Side-chain replacements in a minibinder against glucan endo-1,3-beta-D-glucosidase

The target is glucan endo-1,3-beta-D-glucosidase from Lamiales.

Target sequence: MKKTNLSLFIFCCLLGVVYAYDTNSKLDGRKAFHTWCIVKPDVPVDKLQGFINYACGIVNCAAIQVGGACFYPNTITSHASYALDLVYASRSTCNPEIGTTIGVDPSYGNCKYP

Starting binder sequence: PPPPSPEDLEFIRRYFEEWARTLERWQREDEEEEAGDEPGGDAKKEREQKKEQRKAMAPLLARLLEKALRILEEAAAQ

Predicted complex (target, then binder):
Amino acid sequence: MKKTNLSLFIFCCLLGVVYAYDTNSKLDGRKAFHTWCIVKPDVPVDKLQGFINYACGIVNCAAIQVGGACFYPNTITSHASYALDLVYASRSTCNPEIGTTIGVDPSYGNCKYP
Amino acid sequence: PPPPSPEDLEFIRRYFEEWARTLERWQREDEEEEAGDEPGGDAKKEREQKKEQRKAMAPLLARLLEKALRILEEAAAQ
Repeated sequence: MKKTNLSLFIFCCLLGVVYAYDTNSKLDGRKAFHTWCIVKPDVPVDKLQGFINYACGIVNCAAIQVGGACFYPNTITSHASYALDLVYASRSTCNPEIGTTIGVDPSYGNCKYP
Repeated sequence: PPPPSPEDLEFIRRYFEEWARTLERWQREDEEEEAGDEPGGDAKKEREQKKEQRKAMAPLLARLLEKALRILEEAAAQ
């Protein structure tokens, strides 16, 4: 069995717990809710690089450059994910071809997704 | 920190559902690629790029999973 199967089993168990809490909590109010844009799986690398180039022409990409708080891990995927959120924070769009919105803060270490 | 709202829980649920579907797709694609020995340098490069991208996604997934578990644990601790 590949590690992927074990991770899927863990995710299914977590979905069950979330559903149980959602059903039992019976919350009725709408609250302000921060969402972020992160990279989707299986986006071709050339599309990710193209988006980084586009994004860095309209927002400040210092954080994903050498010395920036979001430079590591040094992968196109990680840099594109942060760039997606920079555009999302400034323009309120999360490009659905390459990104998806989430309600859990993807920040790590000193790398803060706005 | 404030307790999770219904919207927080719904986004966590959607996130894990999307990832569960993605992991099933990755496993299916891995099985198809192992069953077929694909010739051609372009197909091999594409396969390697997908594997590198999937490897790069793992830390992001792990962080989000850990944070989602924290949210659920805090909601359960009364």

Every structure here is a prediction, and every statement about binding is inferred from those structures rather than measured.

Mutant 1 changes the binder's Thr22 to Phe and Leu64 to Tyr, and predicted affinity decreases sharply. In the parent sequence, Thr22 in helix 1 rests on target Pro41, while Leu64 in helix 2 fits against target Ile102, Val104 and Pro106. The mutant cannot be placed reliably on the target. Aromatic rings may be too bulky for one or both sites.

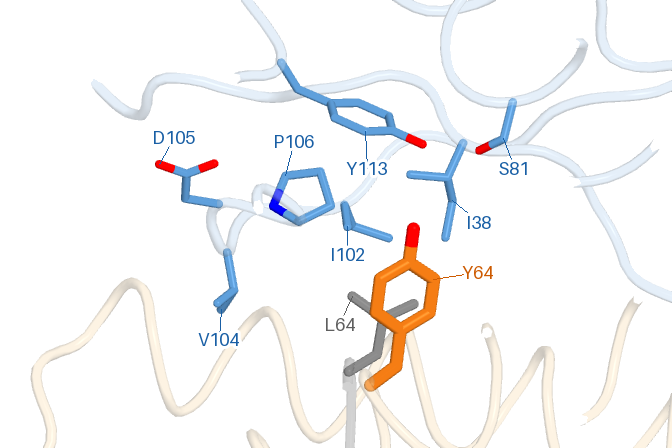
Leu64 to Tyr near target Ile102, Val104 and Pro106, with the old side chain gray, the new one orange and target residues blue. Only one of the repeated predictions is pictured each time, with dashes for its possible hydrogen bonds; only those that persist from model to model count as bonds in the text.

Mutant 2, with Asp8 to Met, Thr22 to Arg and Ala76 to Tyr, scores below the parent sequence. Asp8 lies against target Phe33, and Ala76 has no consistent partner. The new contacts are uncertain, but a long, charged arginine may suit target Pro41 less well than a compact threonine.

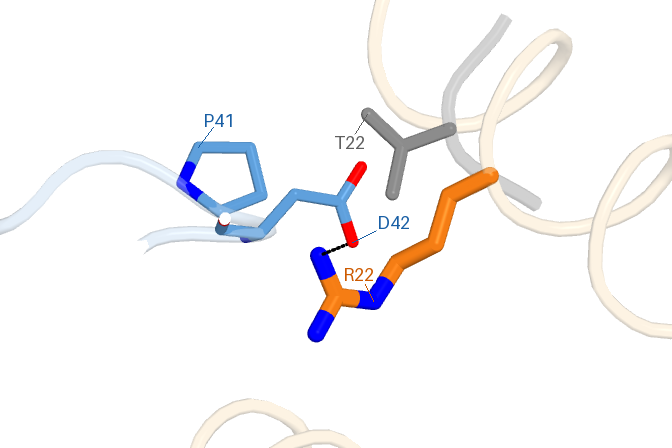
Thr22 to Arg beside target Pro41 and Asp42.

Mutant 3 changes Glu29 to Tyr and Leu61 to Ala, and is expected to be a much weaker binder. Neither original residue steadily touches the target, and no dependable complex emerges, so contacts do not explain the result. Leu61 might help hold the binder's helices together.

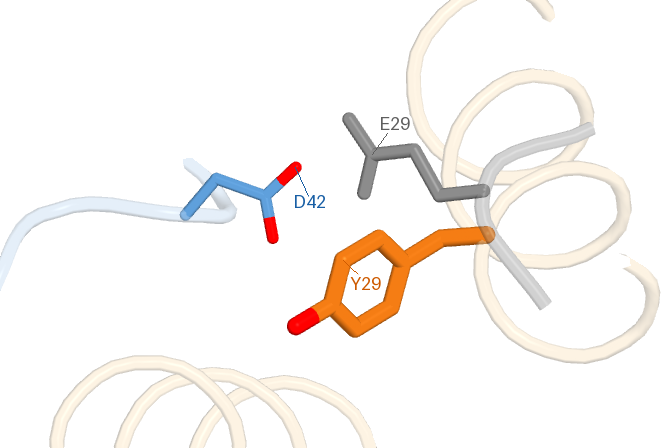
Glu29 to Tyr near target Asp42, overlaid on the parent complex.

Mutant 4 combines Asp8 to Leu, Trp26 to Phe and Leu60 to Ile, and predicted affinity increases. Leu8 keeps the contact with target Phe33 and also reaches Gly103, and a nonpolar side chain plausibly suits that aromatic neighbor better than a carboxylate. Phe26 gives up tryptophan's hydrogen bond to target Asp42, while Ile60 trades leucine's packing against target Ile38 for glancing contact with Val39, Thr77 and Ser78. Binder Arg54 also loses its salt bridge to target Asp42, and binder Glu7 loosens from target Phe33. No single replacement can be credited, and all three enter the parent sequence.

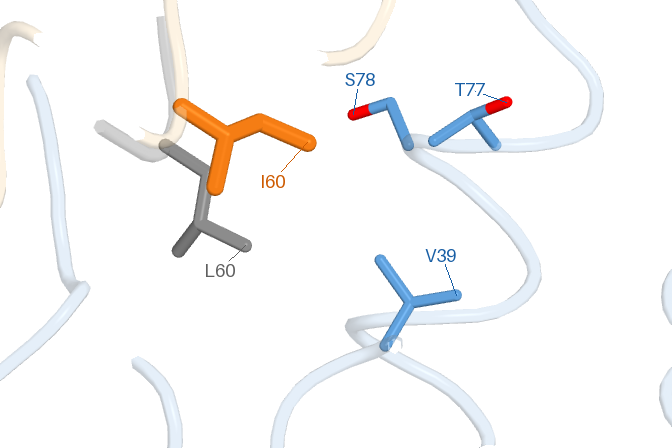
Leu60 to Ile near target Val39, Thr77 and Ser78, with the old binder overlaid on the new complex.

In mutant 5, Arg25 to Lys and Ile60 to Pro are predicted to impair binding severely. Arg25 forms a salt bridge with target Asp42, which lysine could in principle keep, although this complex is too uncertain to tell. Proline is the likelier cause, since it lacks the backbone amide hydrogen needed within helix 2.

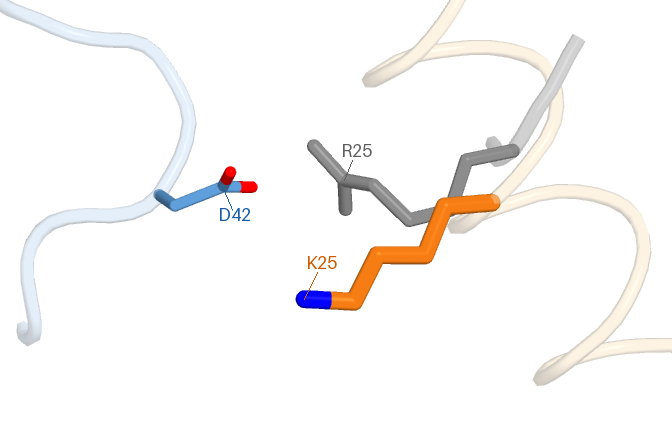
Arg25 to Lys beside target Asp42, overlaid on the parent complex.

Mutant 6 carries Glu7 to Tyr, Met57 to Val and Ile71 to Val, and predicted binding is far weaker. Glu7 and Ile71 only graze the target, whereas Met57 in helix 2 spreads across target Val39, Lys40, Pro41 and Thr77. A short, branched valine probably cannot cover that surface, though there is no trustworthy arrangement to inspect.

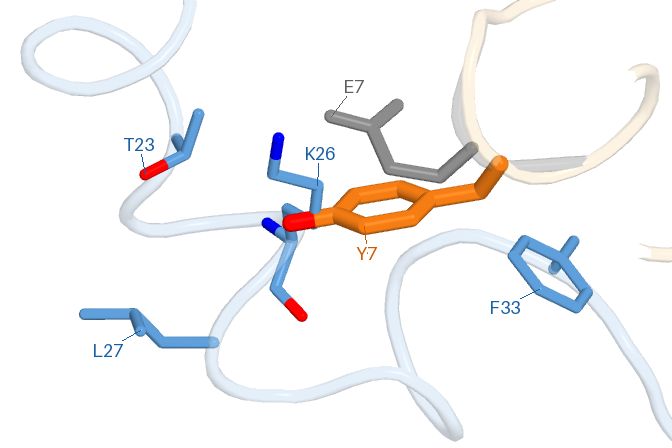
Glu7 to Tyr near target Leu27 and Phe33, overlaid on the parent complex.

Mutant 7 changes Phe16 to Ala and Asp37 to Gly, and predicted affinity increases greatly. Neither position 16 in helix 1 nor position 37 in the loop holds a steady target contact in the parent sequence or the mutant. The binder shifts, however, and its Trp19 gains packing against target Val104. Removing a bulky ring or loosening the loop may permit a better fit, but the contacts give no direct explanation. Both replacements join the parent sequence.

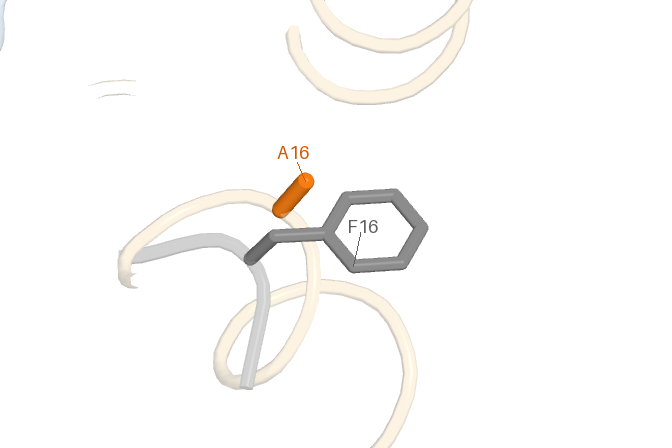
Phe16 to Ala, with no target residue close enough to be drawn.

Mutant 8, with Glu7 to Pro and Gln53 to Trp, scores far below this parent sequence. Glu7 only brushes target Phe33, but Gln53 in helix 2 hydrogen bonds to the backbone of target Val43 and leans on Val45. The mutant's placement is unresolved. Tryptophan may fail to reproduce the slender amide's bond, and proline may alter the start of helix 1.

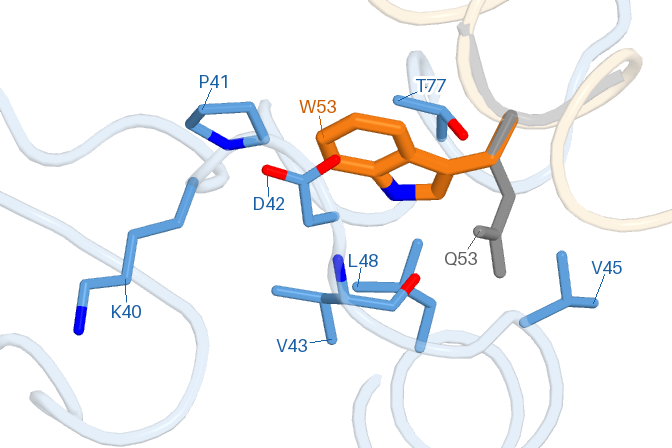
Gln53 to Trp near target Val43 and Val45, overlaid on the parent complex.

Mutant 9 changes Ile12 to Phe, Trp19 to Leu and Ile60 to Arg, and is expected to be a far weaker binder. In the parent sequence, Ile12 and Trp19 both cover target Val104, and Trp19 also meets target Ile102. No reliable complex is predicted. Reshaping this nonpolar cluster could be costly, as could placing a charge near target Val39.

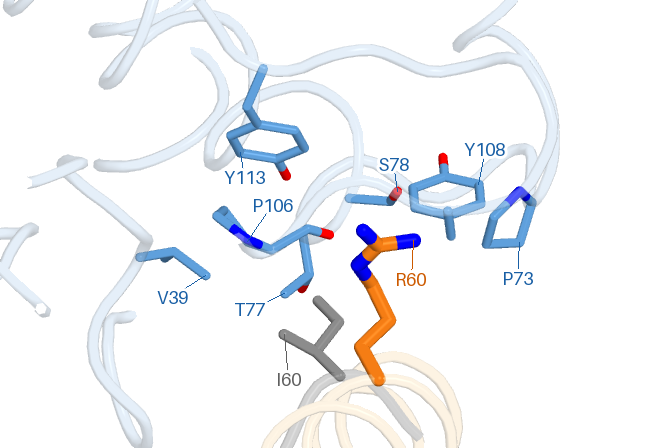
Ile60 to Arg near target Val39, Thr77 and Ser78, overlaid on the parent complex.

With Glu7 to Trp, Phe26 to Trp and Gln53 to Val, mutant 10 shows a large decrease in predicted affinity. Trp7 meets target Arg30, Trp26 and binder Arg54 regain their bonds to target Asp42, and binder Met57 reaches target Thr77. Against these gains, Val53 cannot make glutamine's hydrogen bond to target Val43, and binder Trp19 leaves target Val104. The lost interactions appear to matter more than the added ones.

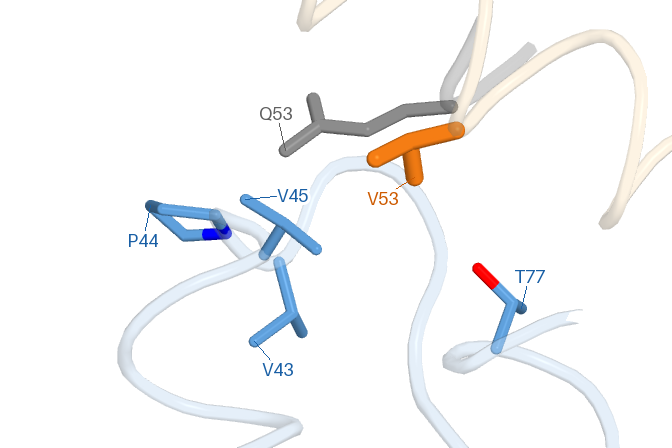
Gln53 to Val near target Val43, Val45 and Thr77.

Mutant 11 changes Leu8 to Glu and Phe26 to Trp, and predicted binding is weaker. Glu8 retains target Phe33 but not Gly103, while Trp26 again hydrogen bonds to target Asp42. Binder Phe11 and Ile12 gain some packing, but Tyr15 loses its hold on target Thr101 and Ile102, and binder Trp19 again leaves target Val104. Tryptophan at position 26 may reseat helix 1 unfavorably, although it is never tested alone.

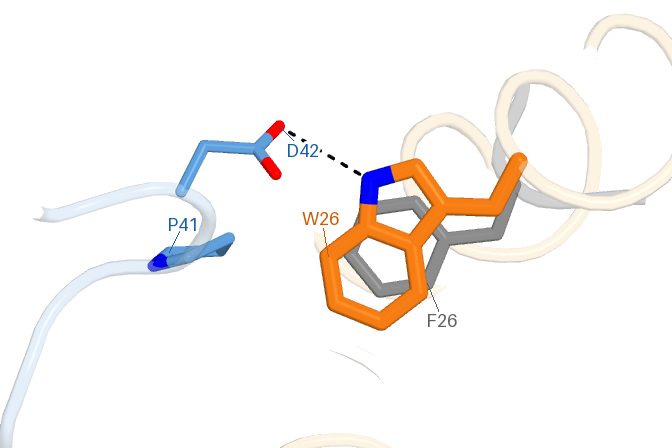
Phe26 to Trp beside target Pro41 and Asp42, with the old binder overlaid on the new complex.

In mutant 12, Ile12 to Lys, Tyr15 to Thr and Ile60 to Ser are predicted to impair binding greatly. Tyr15 hydrogen bonds to target Thr100 and the backbone of Thr101, whereas the shorter Thr15 keeps only the contact with target Ile102. Lys12 exchanges packing against target Val104 for a hydrogen bond to the Gly103 backbone, and binder Ser60 has no steady partner. The binder shifts, gaining contacts through Phe11 and Trp19 but losing others through Ala56 and Leu64. The polar replacements seem poor substitutes on this largely nonpolar surface.

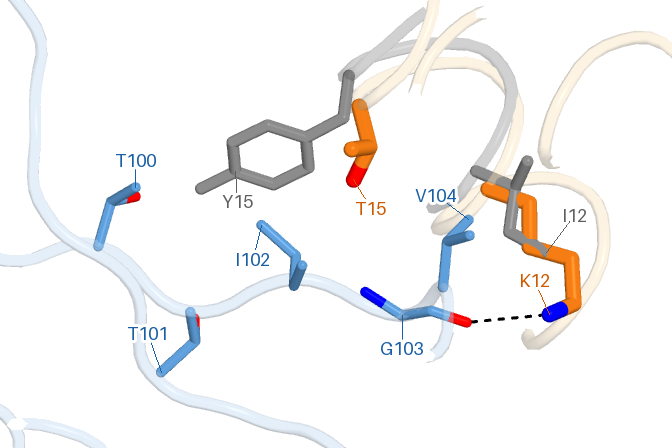
Tyr15 to Thr and Ile12 to Lys along target Thr100 through Val104.

Mutant 13 changes Arg25 to Lys and Phe26 to Tyr, leaving predicted affinity essentially unchanged. Lys25 preserves the salt bridge to target Asp42, and Tyr26 adds a hydrogen bond to the same residue without evident benefit. The parent sequence is retained. This tolerance of lysine supports proline as the cause in mutant 5.

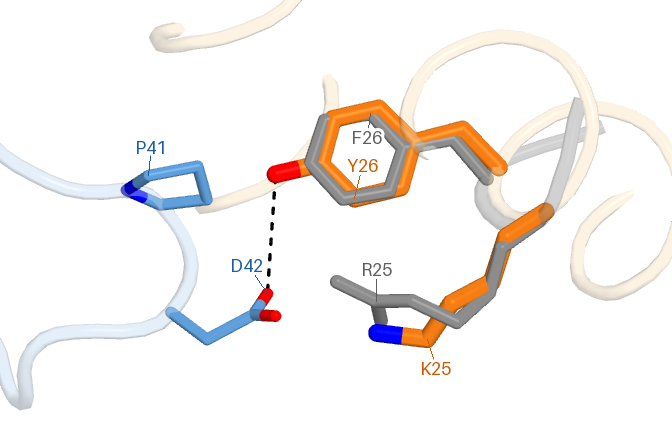
Phe26 to Tyr and Arg25 to Lys beside target Pro41 and Asp42.

Mutant 14, carrying Phe26 to Val, Ala56 to Pro and Leu64 to Tyr, scores far below the parent sequence. Phe26 makes only light contact, while Ala56 sits against target Thr75 and Thr77. The mutant finds no convincing placement. Proline may distort helix 2, and Tyr64, shared with mutant 1, may crowd the patch around target Val104.

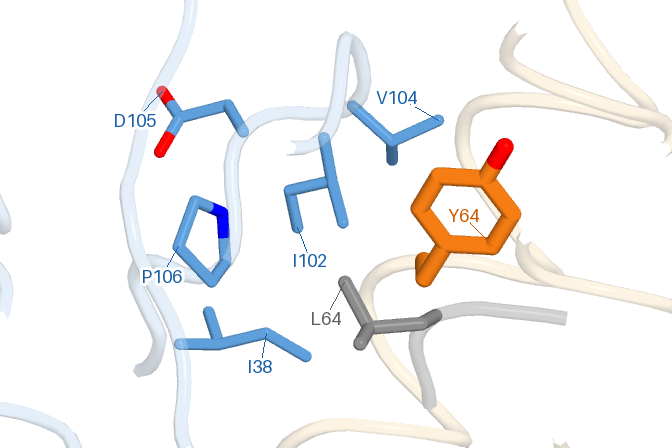
Leu64 to Tyr near target Ile102, Val104 and Pro106, overlaid on the parent complex.

Mutant 15 changes Arg25 to Tyr, Met57 to Tyr and Lys67 to Trp, and predicted affinity decreases steeply. Lys67 in helix 2 normally lies along target Val104 and hydrogen bonds to the backbone of Asp105 and Ser107. The new geometry is uncertain, but the replacements remove that amino group, the charge paired with target Asp42, and the flexible chain over target Pro41. Any of these could contribute.

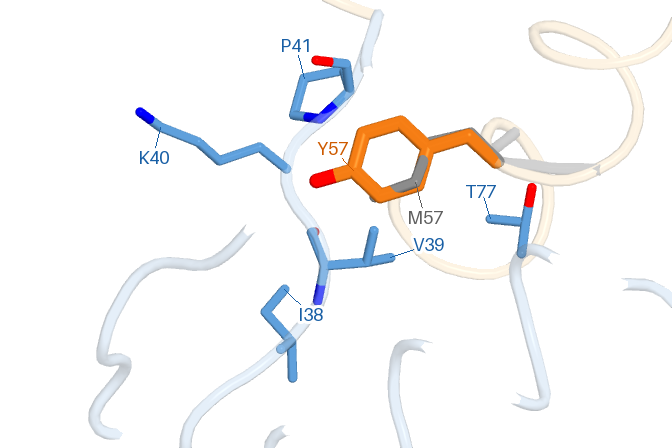
Met57 to Tyr near target Val39, Lys40 and Pro41, overlaid on the parent complex.

Mutant 16, with Phe11 to Ile and Ala56 to Thr, is expected to be a much weaker binder. Phe11 in helix 1 spans target Phe33, Ile102 and Gly103, but isoleucine reaches only Phe33. Binder Tyr15 also loses its hydrogen bond to target Thr100. Because Thr56 keeps alanine's partners, the missing ring is the more plausible cause.

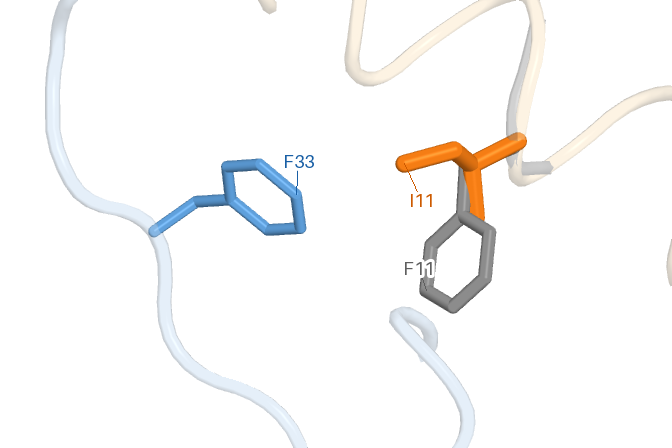
Phe11 to Ile beside target Phe33, with the old binder overlaid on the new complex.

Mutant 17 changes Leu64 to Phe and Lys67 to Phe, and predicted binding is much weaker. The original residues lie a helical turn apart and share target Val104. No credible complex results, perhaps because the rings crowd this loop and neither can supply lysine's hydrogen bonds.

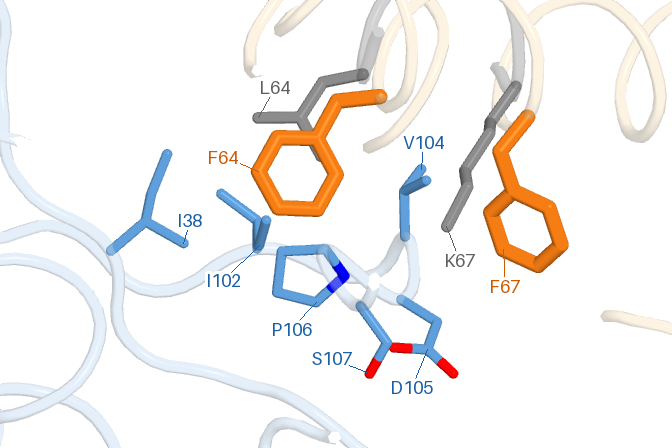
Leu64 to Phe and Lys67 to Phe near target Val104 through Ser107, overlaid on the parent complex.

In mutant 18, Met57 to Glu, Arg63 to Val and Lys67 to Met are predicted to impair binding severely. Arg63 rests against target Tyr108, which valine may be too short to reach. Glu57 would bring charge toward target Val39 and Pro41, and Met67 lacks lysine's hydrogen bond donor. With the mutant's placement in doubt, these explanations remain tentative.

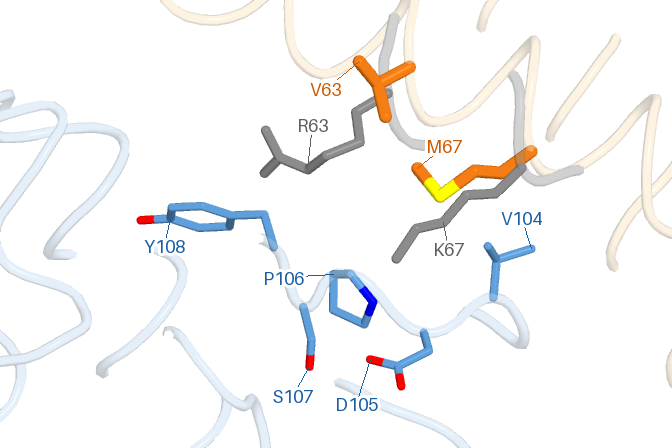
Lys67 to Met and Arg63 to Val near target Val104 through Tyr108, overlaid on the parent complex.

The best sequence in the series is mutant 7, which is predicted to bind far more strongly than the starting binder. It carries Asp8 to Leu, Phe16 to Ala, Trp26 to Phe, Asp37 to Gly and Leu60 to Ile.

Final binder sequence: PPPPSPELLEFIRRYAEEWARTLERFQREDEEEEAGGEPGGDAKKEREQKKEQRKAMAPILARLLEKALRILEEAAAQ

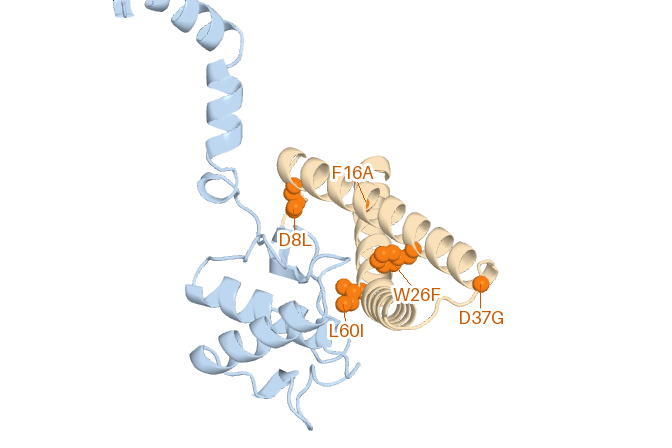
The final complex, with the target pale blue, the binder pale orange and side chains that differ from the start as orange spheres.

The predictions favor a binder that covers target Phe33 and the stretch from Ile102 to Pro106 with well-fitted nonpolar side chains. Helix 1 supplies aliphatic Leu8 and Ile12 and aromatic Phe11, Tyr15 and Trp19, while helix 2 supplies Leu64. Nearby, compact binder residues at 22 and 56 and a flexible Met57 cover the surface around target Pro41 and Thr77, and the binder's long Arg63 reaches target Tyr108. The favored polar contacts are hydrogen bonds from binder Tyr15, Gln53 and Lys67 to the target backbone, with arginine or lysine at 25 facing target Asp42. Position 26 accepts phenylalanine or tyrosine, and small residues at 16 and 37 are favored as a pair.

The predictions disfavor proline within helix 2, aromatic rings at 57, 64 and 67, smaller side chains at 11, 15 and 19, and new charges on the nonpolar face. They also disfavor extra bonds to target Asp42 that come at the expense of packing around target Val104. Because every mutant combines replacements, these preferences are firmer as a pattern than at any single position.